# Side-chain recognition between a minibinder and a Nocardiopsis monooxygenase

The target was an antibiotic biosynthesis monooxygenase from Nocardiopsis.

Target sequence: MAAETTTQRFAYVLTLQFPMGGMNHFISEATGILDVPTGHSRHVVYQEIRQSMINQAHRQGPAGPPSTIFFDLAPDTL

Starting minibinder: SLEEFIRREKKDIKDLIKIMYDMKKEEKERKLKEFEEVAKNSSDEKEIRKKADEVLNYFYSQPPFSGIKFYYN

Modelled complex:
Amino acid sequence: MAAETTTQRFAYVLTLQFPMGGMNHFISEATGILDVPTGHSRHVVYQEIRQSMINQAHRQGPAGPPSTIFFDLAPDTL
Amino acid sequence: SLEEFIRREKKDIKDLIKIMYDMKKEEKERKLKEFEEVAKNSSDEKEIRKKADEVLNYFYSQPPFSGIKFYYN
């Protein structure tokens, strides 16, 4: 439903570390601005961003389950 | 199988769509349909993957979204 279009603007950073077999790994970082519907769950936003990053990593090559190095989701105002 | 390959490619698109809160529903549907048309008419996994990448890159290139970056050690 789009009756109430109240959103709040957030800046986010999510940094994941993916194992690549053996002792190798790589770091993936997503950042940007999201206009999130008011009352939407911070955890759900995290899970959705994380899943998209996992999907993208798997498109690049074999990668194991990632570890979350850093997550921030905060209003895009000071 | 080709069907399973297509399903996985489509899932990546659908997962990204979930975080495109600002984008109009019609635009999301149009881009998904663009992928589905290629997948319906092709038996070439490379062609299908290329179209999925084009759709994903379209979403990642939107002005309010910085995209995903990879850093290798």

All structures and binding changes were computational predictions, untested by experiment.

## L16Q/I19V

Computed binding went down with L16Q/I19V, in the binder's first helix. L16 had only grazed target S52, whereas Q16 lay against S52, N55 and Q56. V19 kept the contacts with target E48 and I49 and added L34, but binder D15 lost its hydrogen bond to N55. Neither mutation could be blamed individually, and the starting sequence remained the working design.

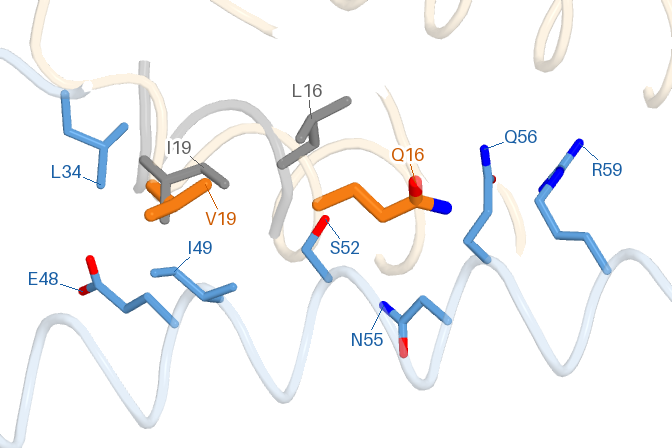
L16Q/I19V near target L34, E48, I49, S52, N55 and Q56, with old side chains gray, new ones orange and target residues blue. Here and below, any dashes link polar atoms that lie close in one sampled model; only those that persist from model to model count as bonds in the text.

## E45K

E45K, in the third helix, was expected to give a stronger binder. Neither residue touched the target steadily, although binder Y60 gained a hydrogen bond to the backbone of target S52. The charge reversal may have acted indirectly. It entered the working design.

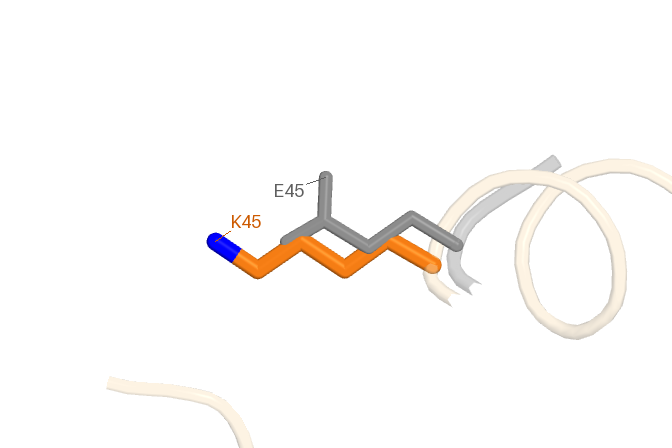
E45K, with no target residue close enough to be drawn.

## I19V

With I19V alone, computed binding went down. Valine, a carbon shorter than isoleucine, still met target E48 and I49. Farther away, binder P64 and S66 lost backbone hydrogen bonds to target I33 and T31, and binder F70 left target A57, suggesting a shift in seating. The variant was set aside.

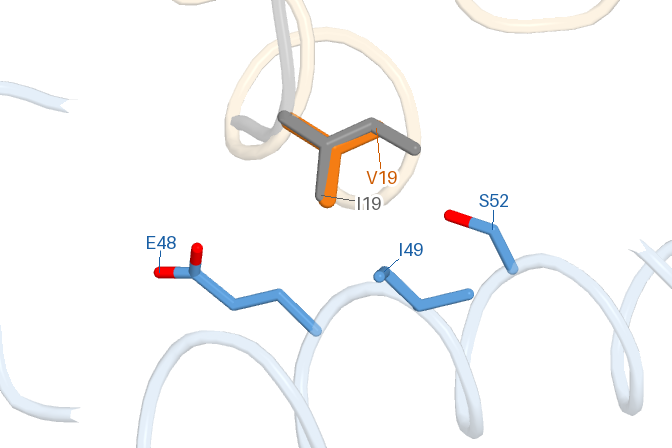
I19V beside target E48, I49 and S52.

## Y21M

Y21M, in the loop after the first helix, was expected to make a far weaker binder. The tyrosine had rested against target L34, V36, P37 and H40 and hydrogen-bonded to E48, while the variant could not be placed reliably. Methionine has neither ring nor hydroxyl, and this partly polar site probably used both. Y21 stayed.

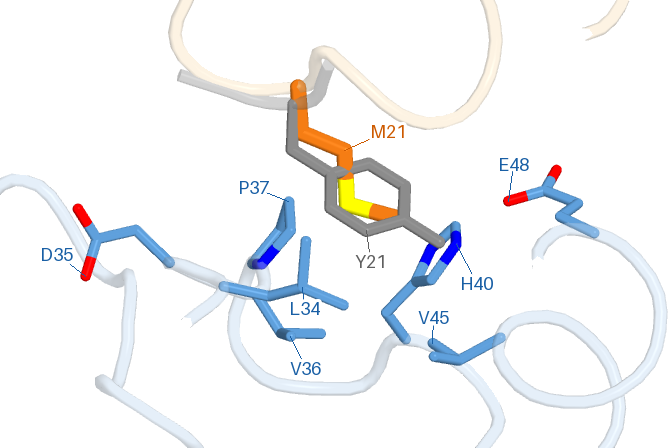
Y21M among target L34, V36, P37, H40 and E48.

## I19V/I68L

Computed binding went up when I19V was paired with I68L in the binder's strand. V19 still met target E48 and I49, and L68, like isoleucine, met target A30. The losses seen with I19V alone recurred, but binder P64 and F65 gained contacts with target Y12 and A30, respectively, and binder R49 bonded to the backbone of target R59.

Only I68L distinguished this variant from I19V alone, so leucine helped in the presence of valine, perhaps because its different branching let the adjacent loop settle. Both mutations were carried forward.

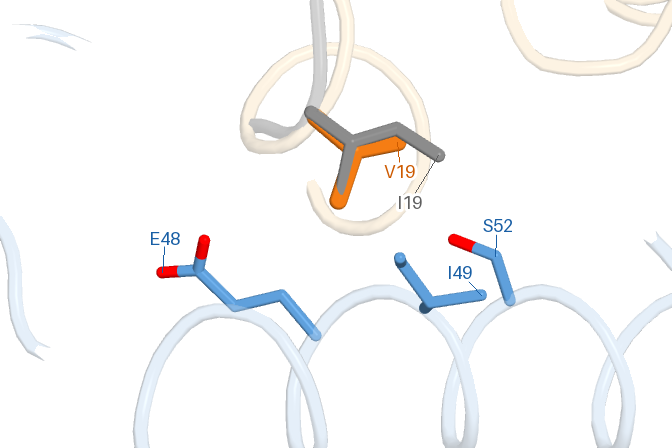
The I19V mutation of I19V/I68L, with target E48, I49 and S52.

## S43T

The loop mutation S43T left computed binding about the same. Neither serine nor threonine made lasting contact with the target, so the added methyl group apparently had nothing to engage. It was not retained.

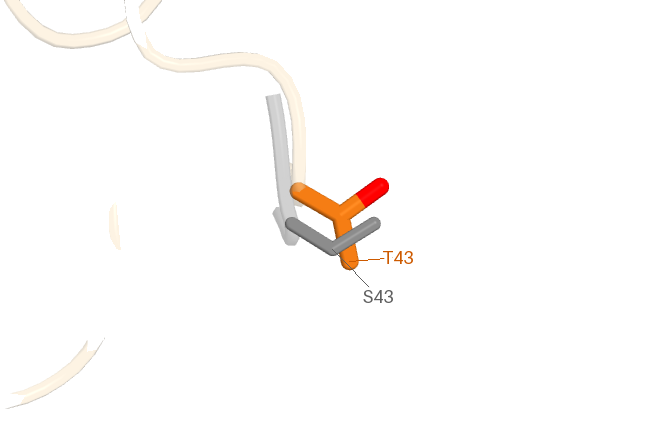
S43T, with no target residue near enough to show.

## D53R

With D53R, in the third helix, computed binding went down sharply. The aspartate's salt bridge to target R59 gave way to a close approach of like charges, and binder R49 also lost its hold on R59. Repulsion in place of attraction was the likely cause, and D53 was kept.

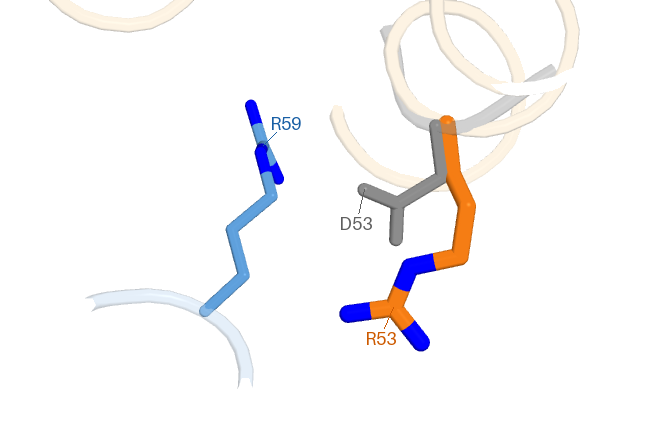
D53R next to target R59.

## P64A

P64A, in the loop before the strand, was expected to yield a stronger binder. Alanine kept the backbone hydrogen bond to target Y12 but gave up proline's packing against Y12 and L34. Binder P63 gained a backbone bond to target I33, while binder Y21 bonded to target H40 and traded V36 for V45. Removing the proline ring may have let the main chain fit better. A64 joined the working design.

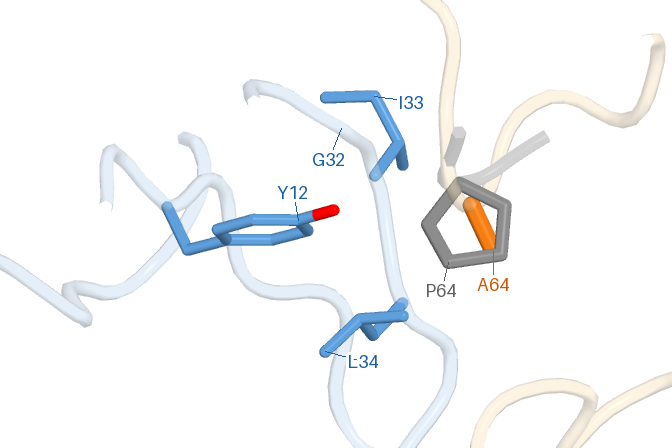
P64A beside target Y12, G32, I33 and L34.

## K69A

Computed binding was essentially unchanged by K69A. This strand position paired with target E29 through the backbone, which alanine did just as lysine had. The side chain seemed dispensable, but the mutation was not adopted.

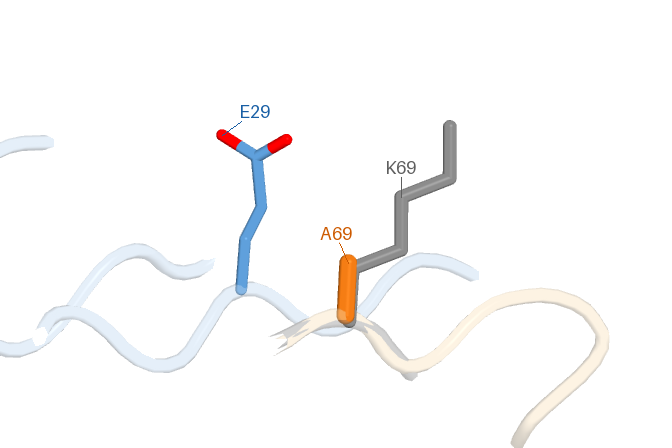
K69A alongside target E29.

## K11L/D53K

K11L/D53K, spanning the first and third helices, was expected to be a much weaker binder. K11 had only brushed target Q51 and N55, whereas D53 had formed a salt bridge with R59. No dependable bound arrangement emerged, and the pair was dropped. The resemblance to D53R pointed to the charge reversal, although K11L could also have contributed.

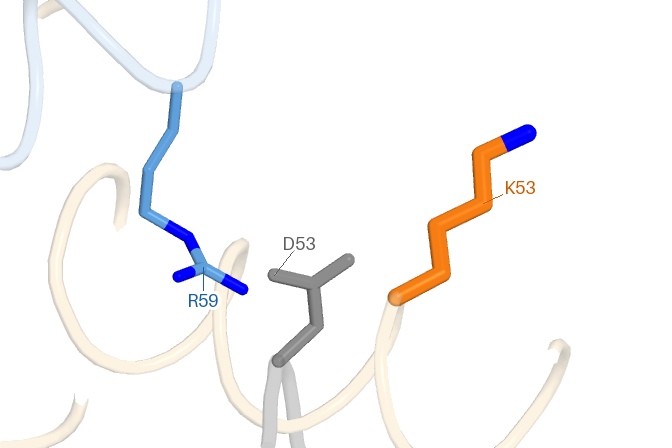
D53K near target R59, with the variant laid onto the earlier design's pose.

## Y60H

Y60H, in the third helix, made no clear difference to computed binding. Histidine stayed against target Q56 but lost tyrosine's hydrogen bond to the S52 backbone, suggesting that this bond added little while a ring remained. The working design kept Y60.

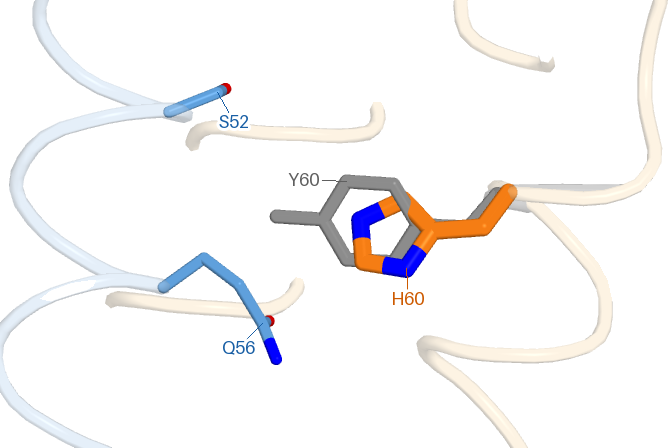
Y60H with target S52 and Q56.

## E9Q

Computed binding held roughly steady with E9Q in the first helix. A salt bridge to target R59 became a hydrogen bond, so a neutral polar partner appeared sufficient here. E9 remained in place.

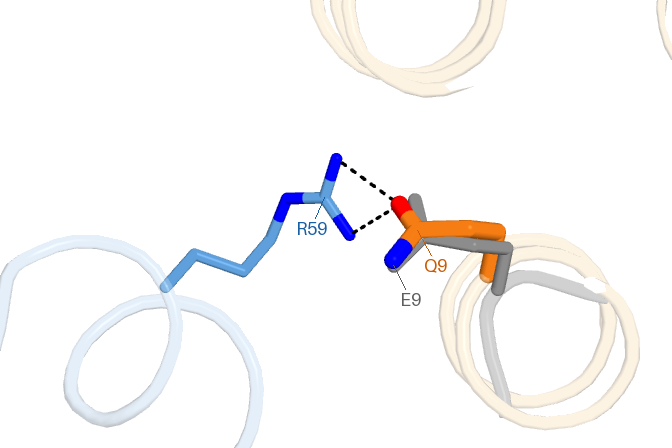
E9Q next to target R59.

## Y72F

Y72F, at the strand's end, was expected to bind about as well as the working design. Phenylalanine preserved the contacts with target M20 and F26, and binder N73 gained a hydrogen bond to target H25. The hydroxyl seemed unnecessary against this nonpolar patch. The mutation was not carried forward.

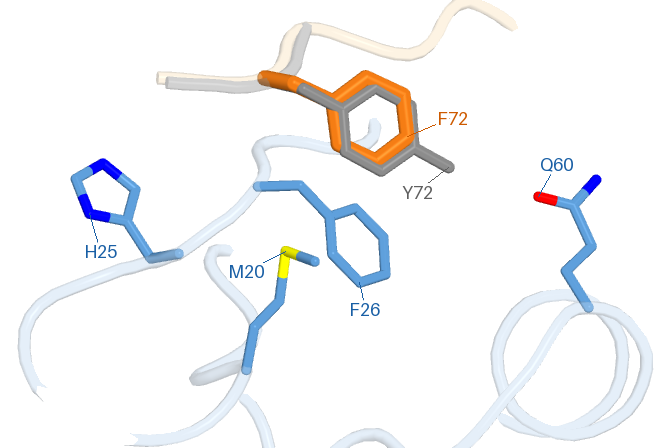
Y72F near target M20, H25, F26 and Q60.

## F65K

Computed binding went down steeply with the loop mutation F65K. Phenylalanine had nestled against target A30, S52 and M53, while lysine ended up near the positively charged target R9. Hydrogen bonds from binder Y21, P63 and A64 to target H40, I33 and Y12, respectively, disappeared. Losing a hydrophobic anchor and adding repulsion probably unseated the loop, and F65 was retained.

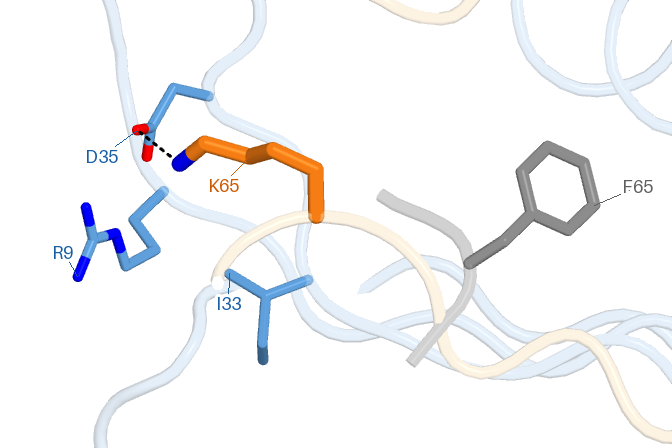
F65K with target R9, I33 and D35, the old binder laid onto the new pose.

## E9Q/F70D

E9Q/F70D left computed binding about level. Q9 again hydrogen-bonded to target R59. In the strand, F70 had touched target F26, S28 and Q60; aspartate kept F26 and formed a hydrogen bond to S28. Binder N73 also gained contacts with target N24 and H25. These new interactions may have offset the missing ring. Neither mutation was adopted.

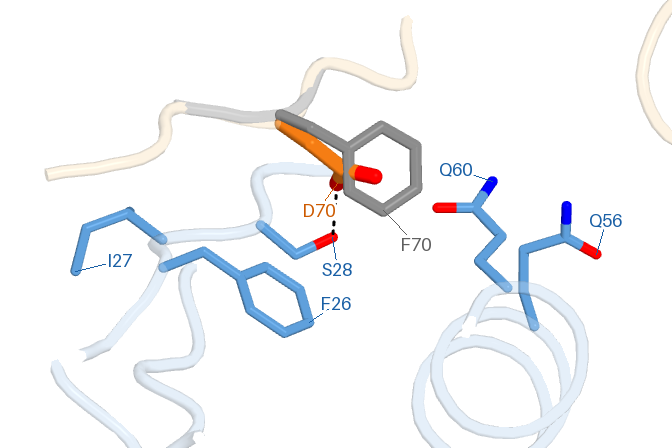
F70D among target F26, I27, S28, Q56 and Q60.

## V19R

V19R, in the first helix, was expected to produce a far weaker binder. Valine had fitted against target E48 and I49, but the arginine variant had no trustworthy placement. Despite the nearby negative charge of E48, the site probably could not house a long, charged side chain. V19 stayed.

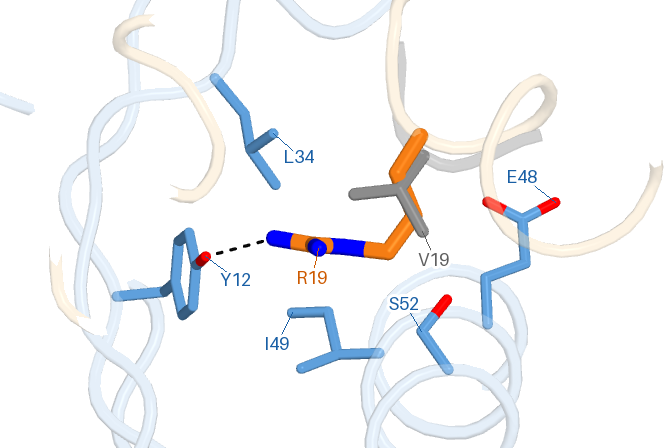
V19R with target Y12, L34, E48, I49 and S52.

## L56V/L68E

Computed binding went down with L56V/L68E, in the third helix and strand. L56 had leaned on target R59 and L68 on target A30, and both replacements made only glancing contacts. Shortening the first or charging the second could have loosened the fit, but their effects were not separated. Both leucines were kept.

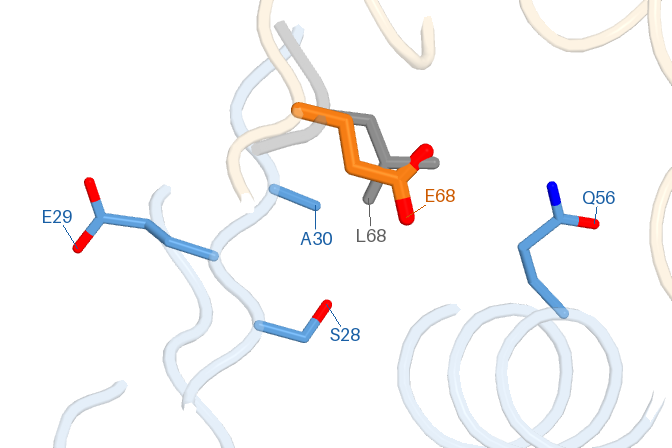
L68E near target S28, E29, A30 and Q56.

## A64N

The loop variant A64N was expected to be a weaker binder. Asparagine kept the backbone bond to target Y12 and, like the earlier proline, touched L34. However, binder Y21, Y60 and G67 lost hydrogen bonds to target H40, S52 and T31, respectively. Alanine, which was retained, thus outperformed both larger residues, perhaps because bulk here disturbed the fit elsewhere.

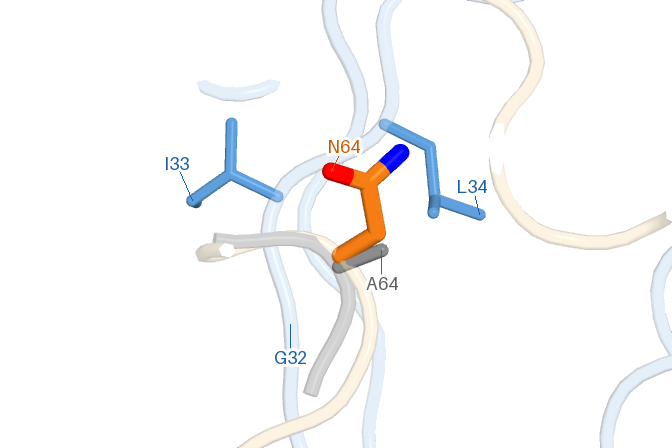
A64N beside target G32, I33 and L34.

## The final design: I19V/E45K/P64A/I68L

The best design combined I19V, E45K, P64A and I68L, and was expected to be a far stronger binder than the starting sequence. Its interface was modelled with confidence.

Final sequence: SLEEFIRREKKDIKDLIKVMYDMKKEEKERKLKEFEEVAKNSSDKKEIRKKADEVLNYFYSQPAFSGLKFYYN

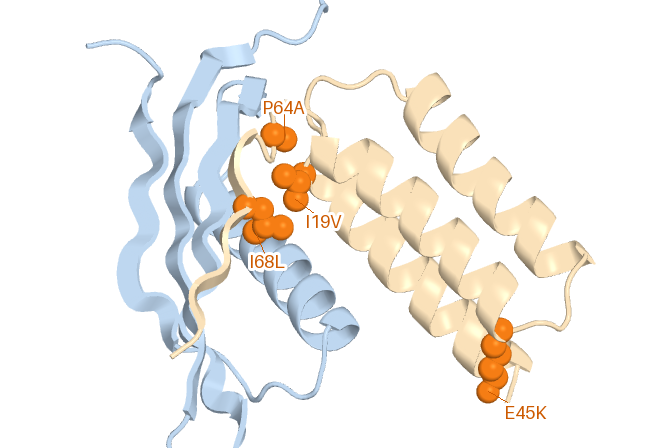
The whole final complex, with the target pale blue, the binder pale orange and side chains that differ from the start as orange spheres.

## What this target wants from a binder

The predictions favored a binder whose strand and flanking loops paired backbone to backbone with target H25, I27, E29, T31 and I33, while its helices covered the target helix from E48 to R59. Along the strand and preceding loop, they favored a small alanine at binder position 64, phenylalanine at 65 against target A30 and M53, and leucine at 68 against A30.

Elsewhere, they favored tyrosine at binder position 21, supplying both ring packing and hydrogen bonds to target H40 and E48. Position 19 suited a compact hydrophobic residue, with valine coming out ahead only alongside L68. Target R59 was best met by an acidic residue at binder position 53, and lysine was preferred to glutamate at 45 for reasons the contacts left unclear.

Binder positions 9, 43, 60, 69, 70 and 72 tolerated the substitutions tried. The predictions weighed most heavily against positive charge at 19, 53 or 65 and replacement of the tyrosine at 21 by methionine. They also disfavored added bulk at 64, where more side-chain contact came with weaker computed binding.